Shaping a minibinder against an M23 peptidase domain

The binder covers a surface of short strands and loops, mixing hydrophobic and positively charged side chains, on a peptidase M23 domain-containing protein from Hyphomicrobiales. Every structure and outcome here is computed; nothing comes from a binding experiment.

Target: MRFYHILAVLLGSLIIQPFGAFARECPAVSTKASPVDAAIQRPFGYRMHPILGKAVLHPALVFSTRAGLAVRAMQGGRLIKFEAAPDGGGFIWIRHSDGTELRYGPLLASALRFGACVAAGAWLGETMPAPLTLTMRREGHWVDPKRWLEGAP

Starting binder: MLEVLERFLAHTERQLAYVEANKDPGKRFEIELYIPADGDPNSPDPIFFVVTLEKDEAIEYLKDDIKIVKAKIAAA

Each trial is compared with the parent, the best design so far. Swaps are always in the binder, and the residues they touch belong to the target.

Trial 1. Q: What do the loop swaps D45N, P46F and F49I do? D45 touches target P131, P46 grazes R42, and F49 lies against R47, H49, P50 and V56 through H58. A: Predicted affinity falls sharply, and the parent stays. The model cannot place the binder reliably. Losing the broad ring is a plausible cause, though no swap is isolated.

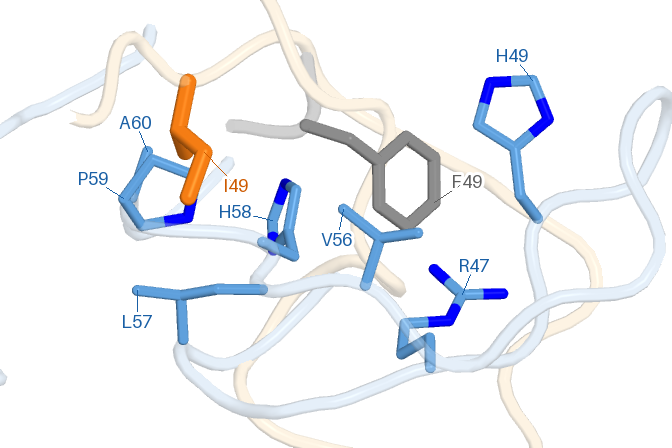
F49I overlaid on the parent's pose near target H49 and V56, with the old side chain gray, the new orange and target residues blue. Each close-up shows one of several predicted models, with close polar atoms joined by dashes; a bond that most other predictions lack is treated as absent in the text.

Trial 2. Q: Loop residue D40 has no stable partner, while I68 in helix 2 touches target L52. How do D40E and I68R fare? A: The variant ranks lower and is dropped. In a different pose, E40 pairs with R137 and touches W142, but R68 leaves L52, a hydrophobic partner probably better suited to isoleucine.

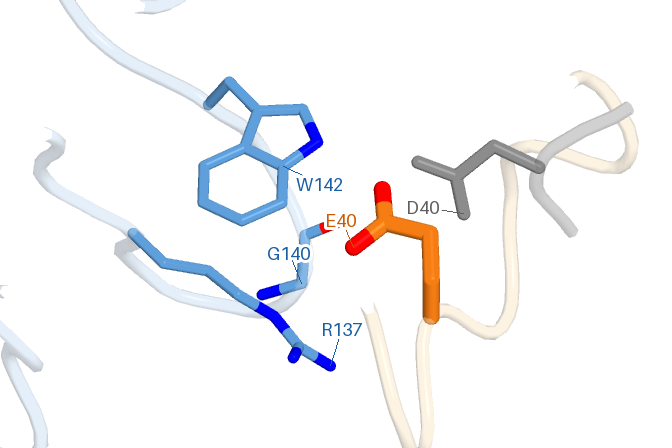
D40E near target R137 and W142, with the parent overlaid on the new pose.

Trial 3. Q: What follows from E30D, E32H and N42K? E30 in strand 1 forms a salt bridge with target R137 and touches W142; the others lack lasting contacts. A: This is a better predicted binder and becomes the parent. The shorter D30 keeps the bridge but leaves W142, while H32 and K42 find no partner. These contacts do not explain the gain.

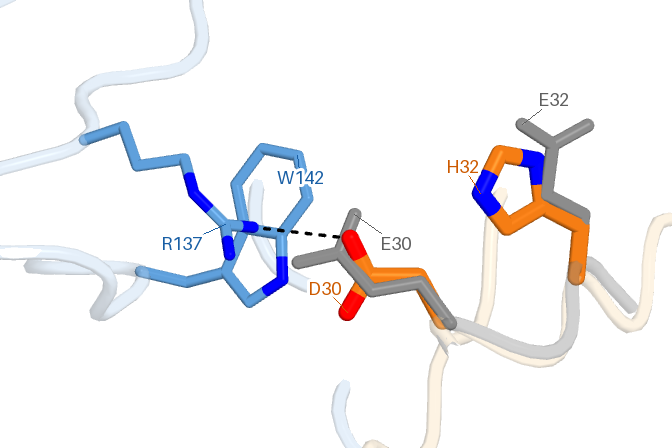
E30D and E32H, with target R137 and W142.

Trial 4. Q: And A37K, F49A and D65P? Loop residue A37 brushes target R42, F49 covers the patch around H49, and D65 in helix 2 meets L52 and pairs with K54. A: The variant ranks far lower and is discarded. The pose shifts, K37 has no partner, A49 only grazes R47 and H58, and P65 loses the salt bridge. Both the missing ring and a helix-disrupting proline could contribute.

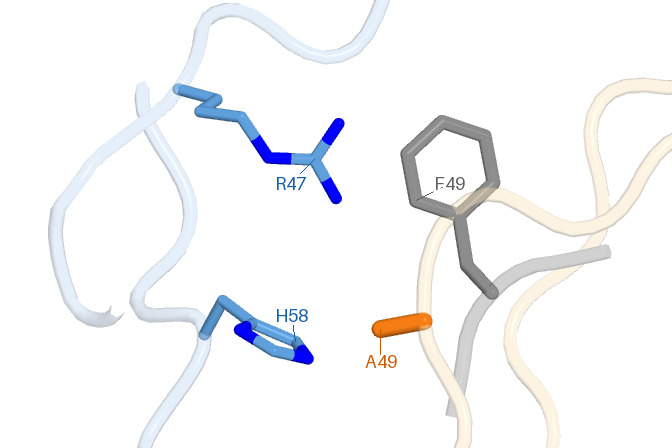
F49A near target R47 and H58, with the parent overlaid on the new pose.

Trial 5. Q: Loop residue Y34 has no regular partner, and I35 rests on target P50 and I51. What about Y34D with I35V? A: Predicted affinity rises, and both carry forward. V35 keeps those contacts and D34 makes none. Binder F48 gains T133 and a backbone hydrogen bond to H58, while F49 leaves H58 and V50 stops packing against L57. The loop may settle better, through either swap.

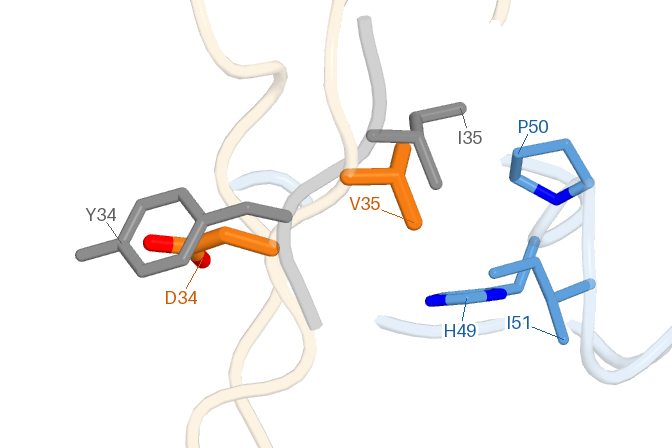
I35V and Y34D, with target H49, P50 and I51.

Trial 6. Q: Loop residue L33 touches target L52 and V56 and makes a backbone hydrogen bond to H49. Does L33V matter? A: The ranking hardly moves, so the parent stays. V33 keeps the bond and L52, trading V56 for packing against H49. Either aliphatic side chain seems adequate.

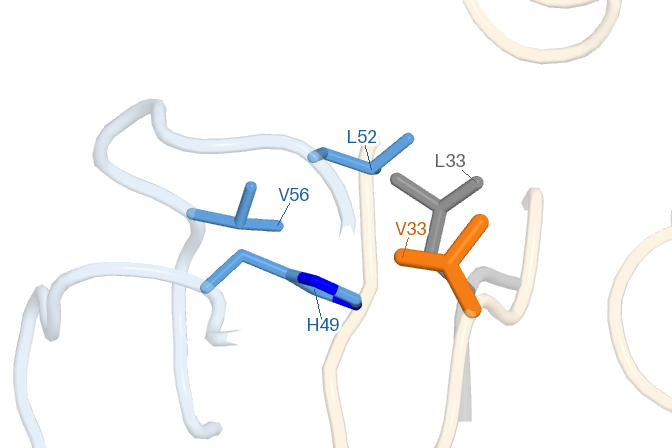
L33V, with target H49, L52 and V56.

Trial 7. Q: How do L5V, F49M and Y61W compare? L5 in helix 1 touches target I51, F49 covers R47, H49, P50 and V56, and Y61 in helix 2 meets K54. A: The result is a poorer predicted binder and is set aside. V5 keeps I51 and W61 adds V56, but M49 loses P50 and binder F48 leaves T133. Flexible methionine may replace a flat ring only partly.

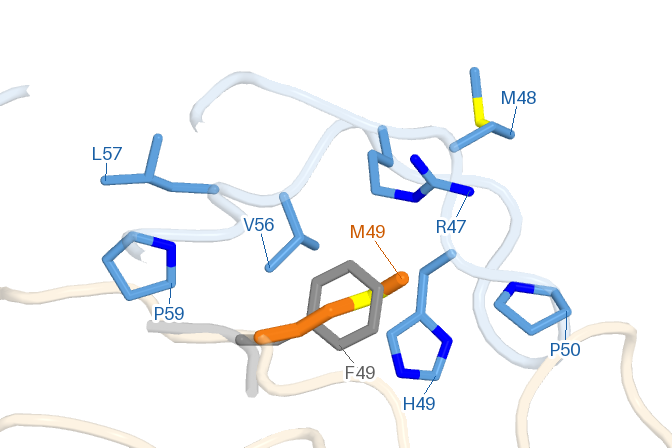
F49M, with target R47, H49, P50 and V56.

Trial 8. Q: F8 in helix 1 sits against target H49, I51 and L52. What does F8Y bring? A: Predicted affinity is about level, and the parent remains. Y8 keeps H49 and I51, though both it and binder L33 lose L52. The added hydroxyl appears tolerated without helping.

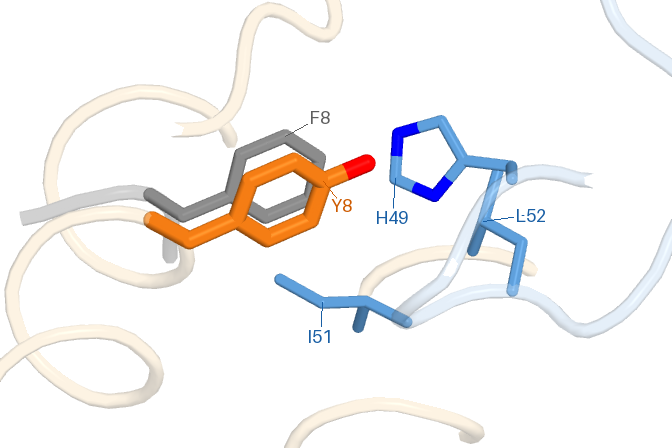
F8Y, with target H49, I51 and L52.

Trial 9. Q: What happens with F49Y, D64L and K72Q? F49 covers the target's H49 patch; in helix 2, D64 pairs with K54 and K72 touches I51. A: By the model, this variant is far less likely to bind, and it is dropped. No reliable pose emerges. The hydroxyl may crowd the patch, but the lost acid or lysine could also be responsible.

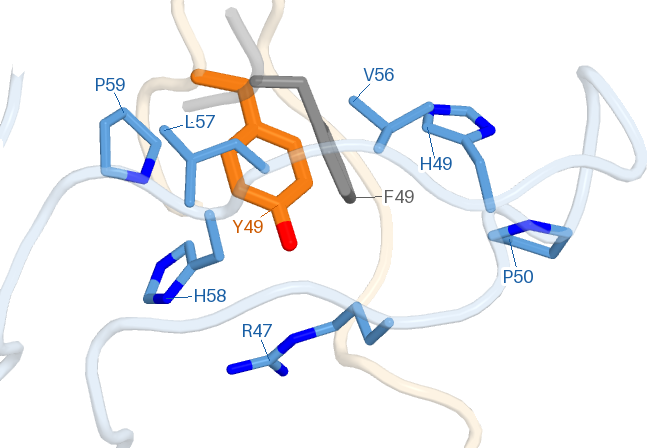
F49Y, with target R47, H49, P50 and V56.

Trial 10. Q: D30 and D64 pair with target R137 and K54, and F49 rests on the H49 patch. What about D30E, F49I and D64M? A: Predicted affinity falls steeply, leaving the parent in place. The pose shifts, both salt bridges vanish, and I49 merely skims V56 through P59. Binder V50 loses its backbone bond to L57, suggesting a broadly disturbed fit.

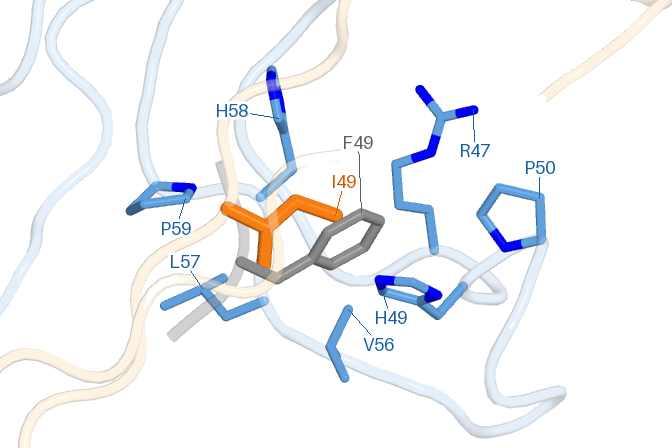
F49I, with target V56, L57, H58 and P59.

Trial 11. Q: What if F49I accompanies V50A? Next to F49 on the H49 patch, V50 in strand 2 bonds backbone to backbone with target L57 and touches P59 and W142. A: The pair ranks far lower and is not kept. I49 takes over V50's contacts, binder F48 moves onto H49 and P50, and A50 only brushes V56. The segment appears to slip by one residue.

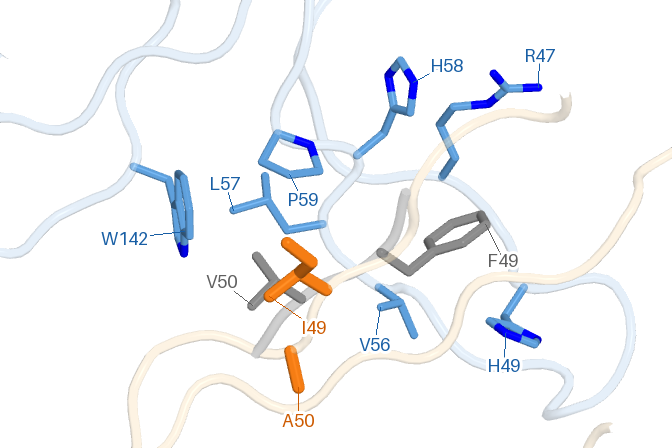
F49I and V50A, with target V56, L57, P59 and W142.

Trial 12. Q: D30 pairs with target R137, loop residue I47 touches R42, and F49 covers the H49 patch. How do D30K, I47F and F49T fare? A: This much poorer predicted binder is discarded. In a shifted pose, F47 takes H49 and P50, while T49 touches V56 and hydrogen bonds to L57's backbone. K30 has no partner, possibly repelled by R137.

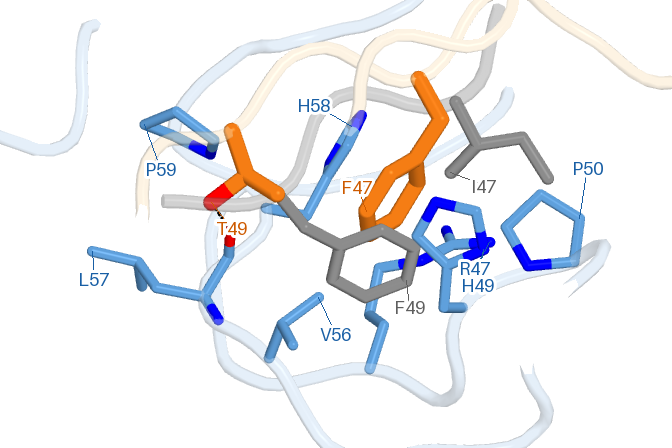
F49T and I47F, with target H49, P50, V56 and L57.

Trial 13. Q: And D30Y with F49E, replacing the partners of target R137 and the H49 patch? A: The model finds binding far less likely, so the parent stands. It yields no dependable pose. One swap removes a charge pair and the other brings charge to a largely nonpolar site; either could be costly.

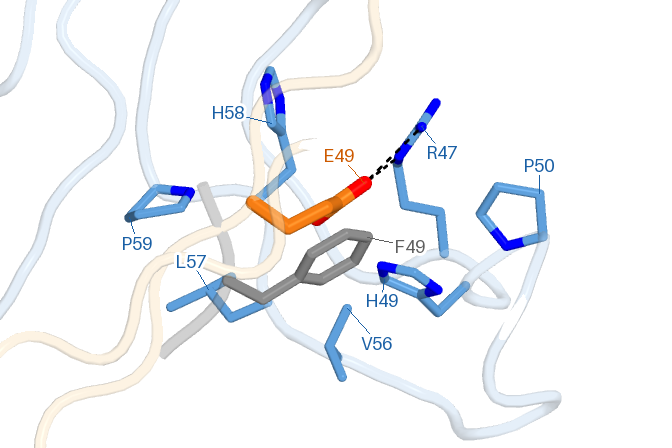
F49E, with target R47, H49, P50 and V56.

Trial 14. Q: Loop residue F48 touches target F91 and T133 and makes a backbone hydrogen bond to H58. What does F48L do? A: It ranks higher, giving a new parent. L48 keeps the bond and rests on P59 instead. The smaller hydrophobic side chain may fit more comfortably beside that proline.

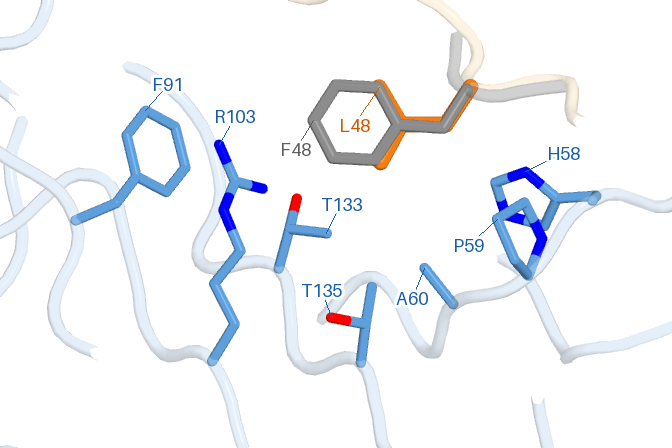
F48L, with target H58, P59, F91 and T133.

Trial 15. Q: F49 lies against target R47, H49, P50 and V56. What does F49V do alone? A: Predicted affinity falls greatly, and F49 is retained. V49 moves to L57 and P59, bonding to L57's backbone, while binder D45, I47 and L48 lose contacts with P131, R42 and H58. This isolated swap suggests that the ring holds the loop in position.

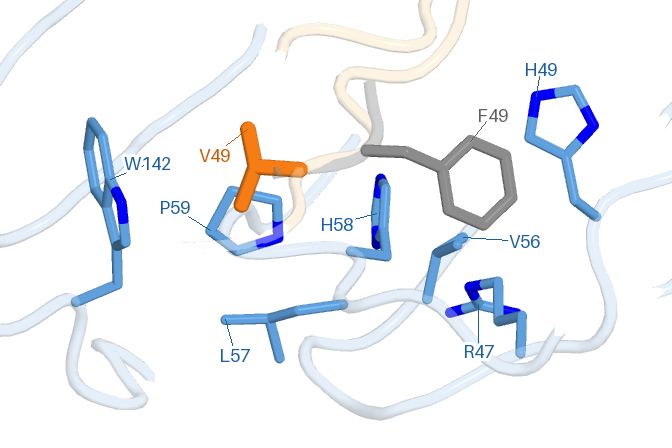
F49V, with target H49, V56, L57 and P59.

Trial 16. Q: I47 touches target R42, and F49 spans the H49 patch. How do I47T and F49L compare? A: The variant ranks lower and is dropped. T47 hydrogen bonds to R42, and L49 touches H49, V56 and H58 but misses R47 and P50. Binder L48 loses its H58 bond. Leucine, like methionine, may be a partial substitute.

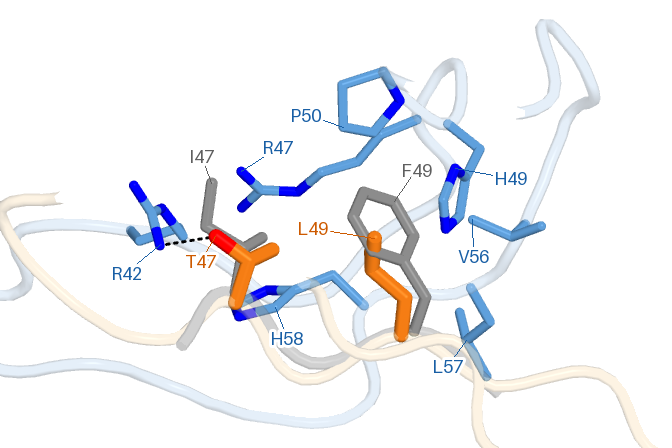
F49L and I47T, with target R42, H49, V56 and H58.

Trial 17. Q: What comes of F8Y, L48M and K72R? F8 meets target H49, I51 and L52, L48 contacts H58 and P59, and K72 touches I51. A: Predicted affinity is essentially unchanged, and the parent stays. M48 adds T135 and R72 hydrogen bonds to I51's backbone, but Y8 leaves L52 and both salt bridges to K54 disappear. Gains and losses may cancel.

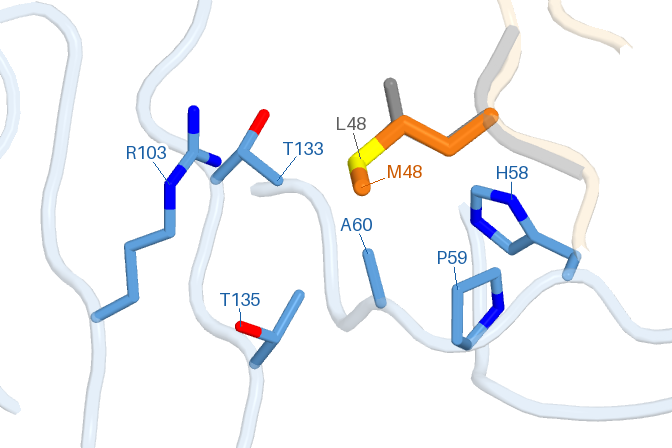
L48M, with target H58, P59 and T135.

The best design comes from trial 14 and carries E30D, E32H, Y34D, I35V, N42K and F48L. It ranks far above the start, with a confidently predicted interface.

Final binder: MLEVLERFLAHTERQLAYVEANKDPGKRFDIHLDVPADGDPKSPDPILFVVTLEKDEAIEYLKDDIKIVKAKIAAA

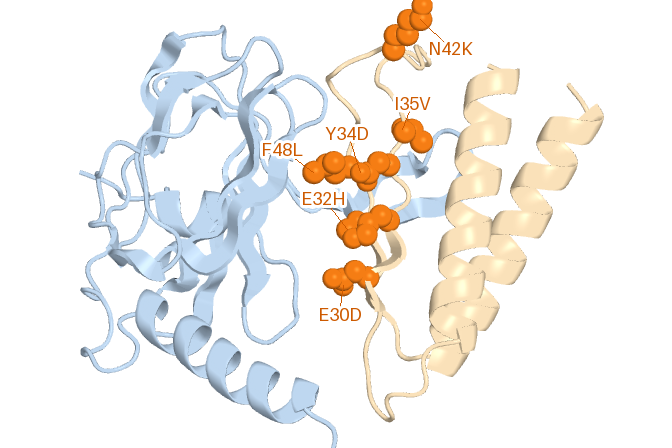
The final complex, with the target pale blue, the binder pale orange and changed side chains as orange spheres.

The predictions favor phenylalanine at binder position 49, against target R47, H49, P50 and V56. Every variant replacing it ranks lower, least severely those with methionine or leucine, though only valine is tested alone. Beside it, they favor leucine over phenylalanine at 48, and retain V50's backbone bond to target L57.

Hydrophobic binder residues L5, F8, L33, V35 and I68 cover target P50, I51 and L52, with valine tolerated at 33 and tyrosine at 8. Binder acids D30, D45, D64 and D65 face target R137, R42 and K54, although the K54 bridges may be expendable. The model argues most against small, beta-branched or charged residues at 49, and against combinations that dislodge its loop.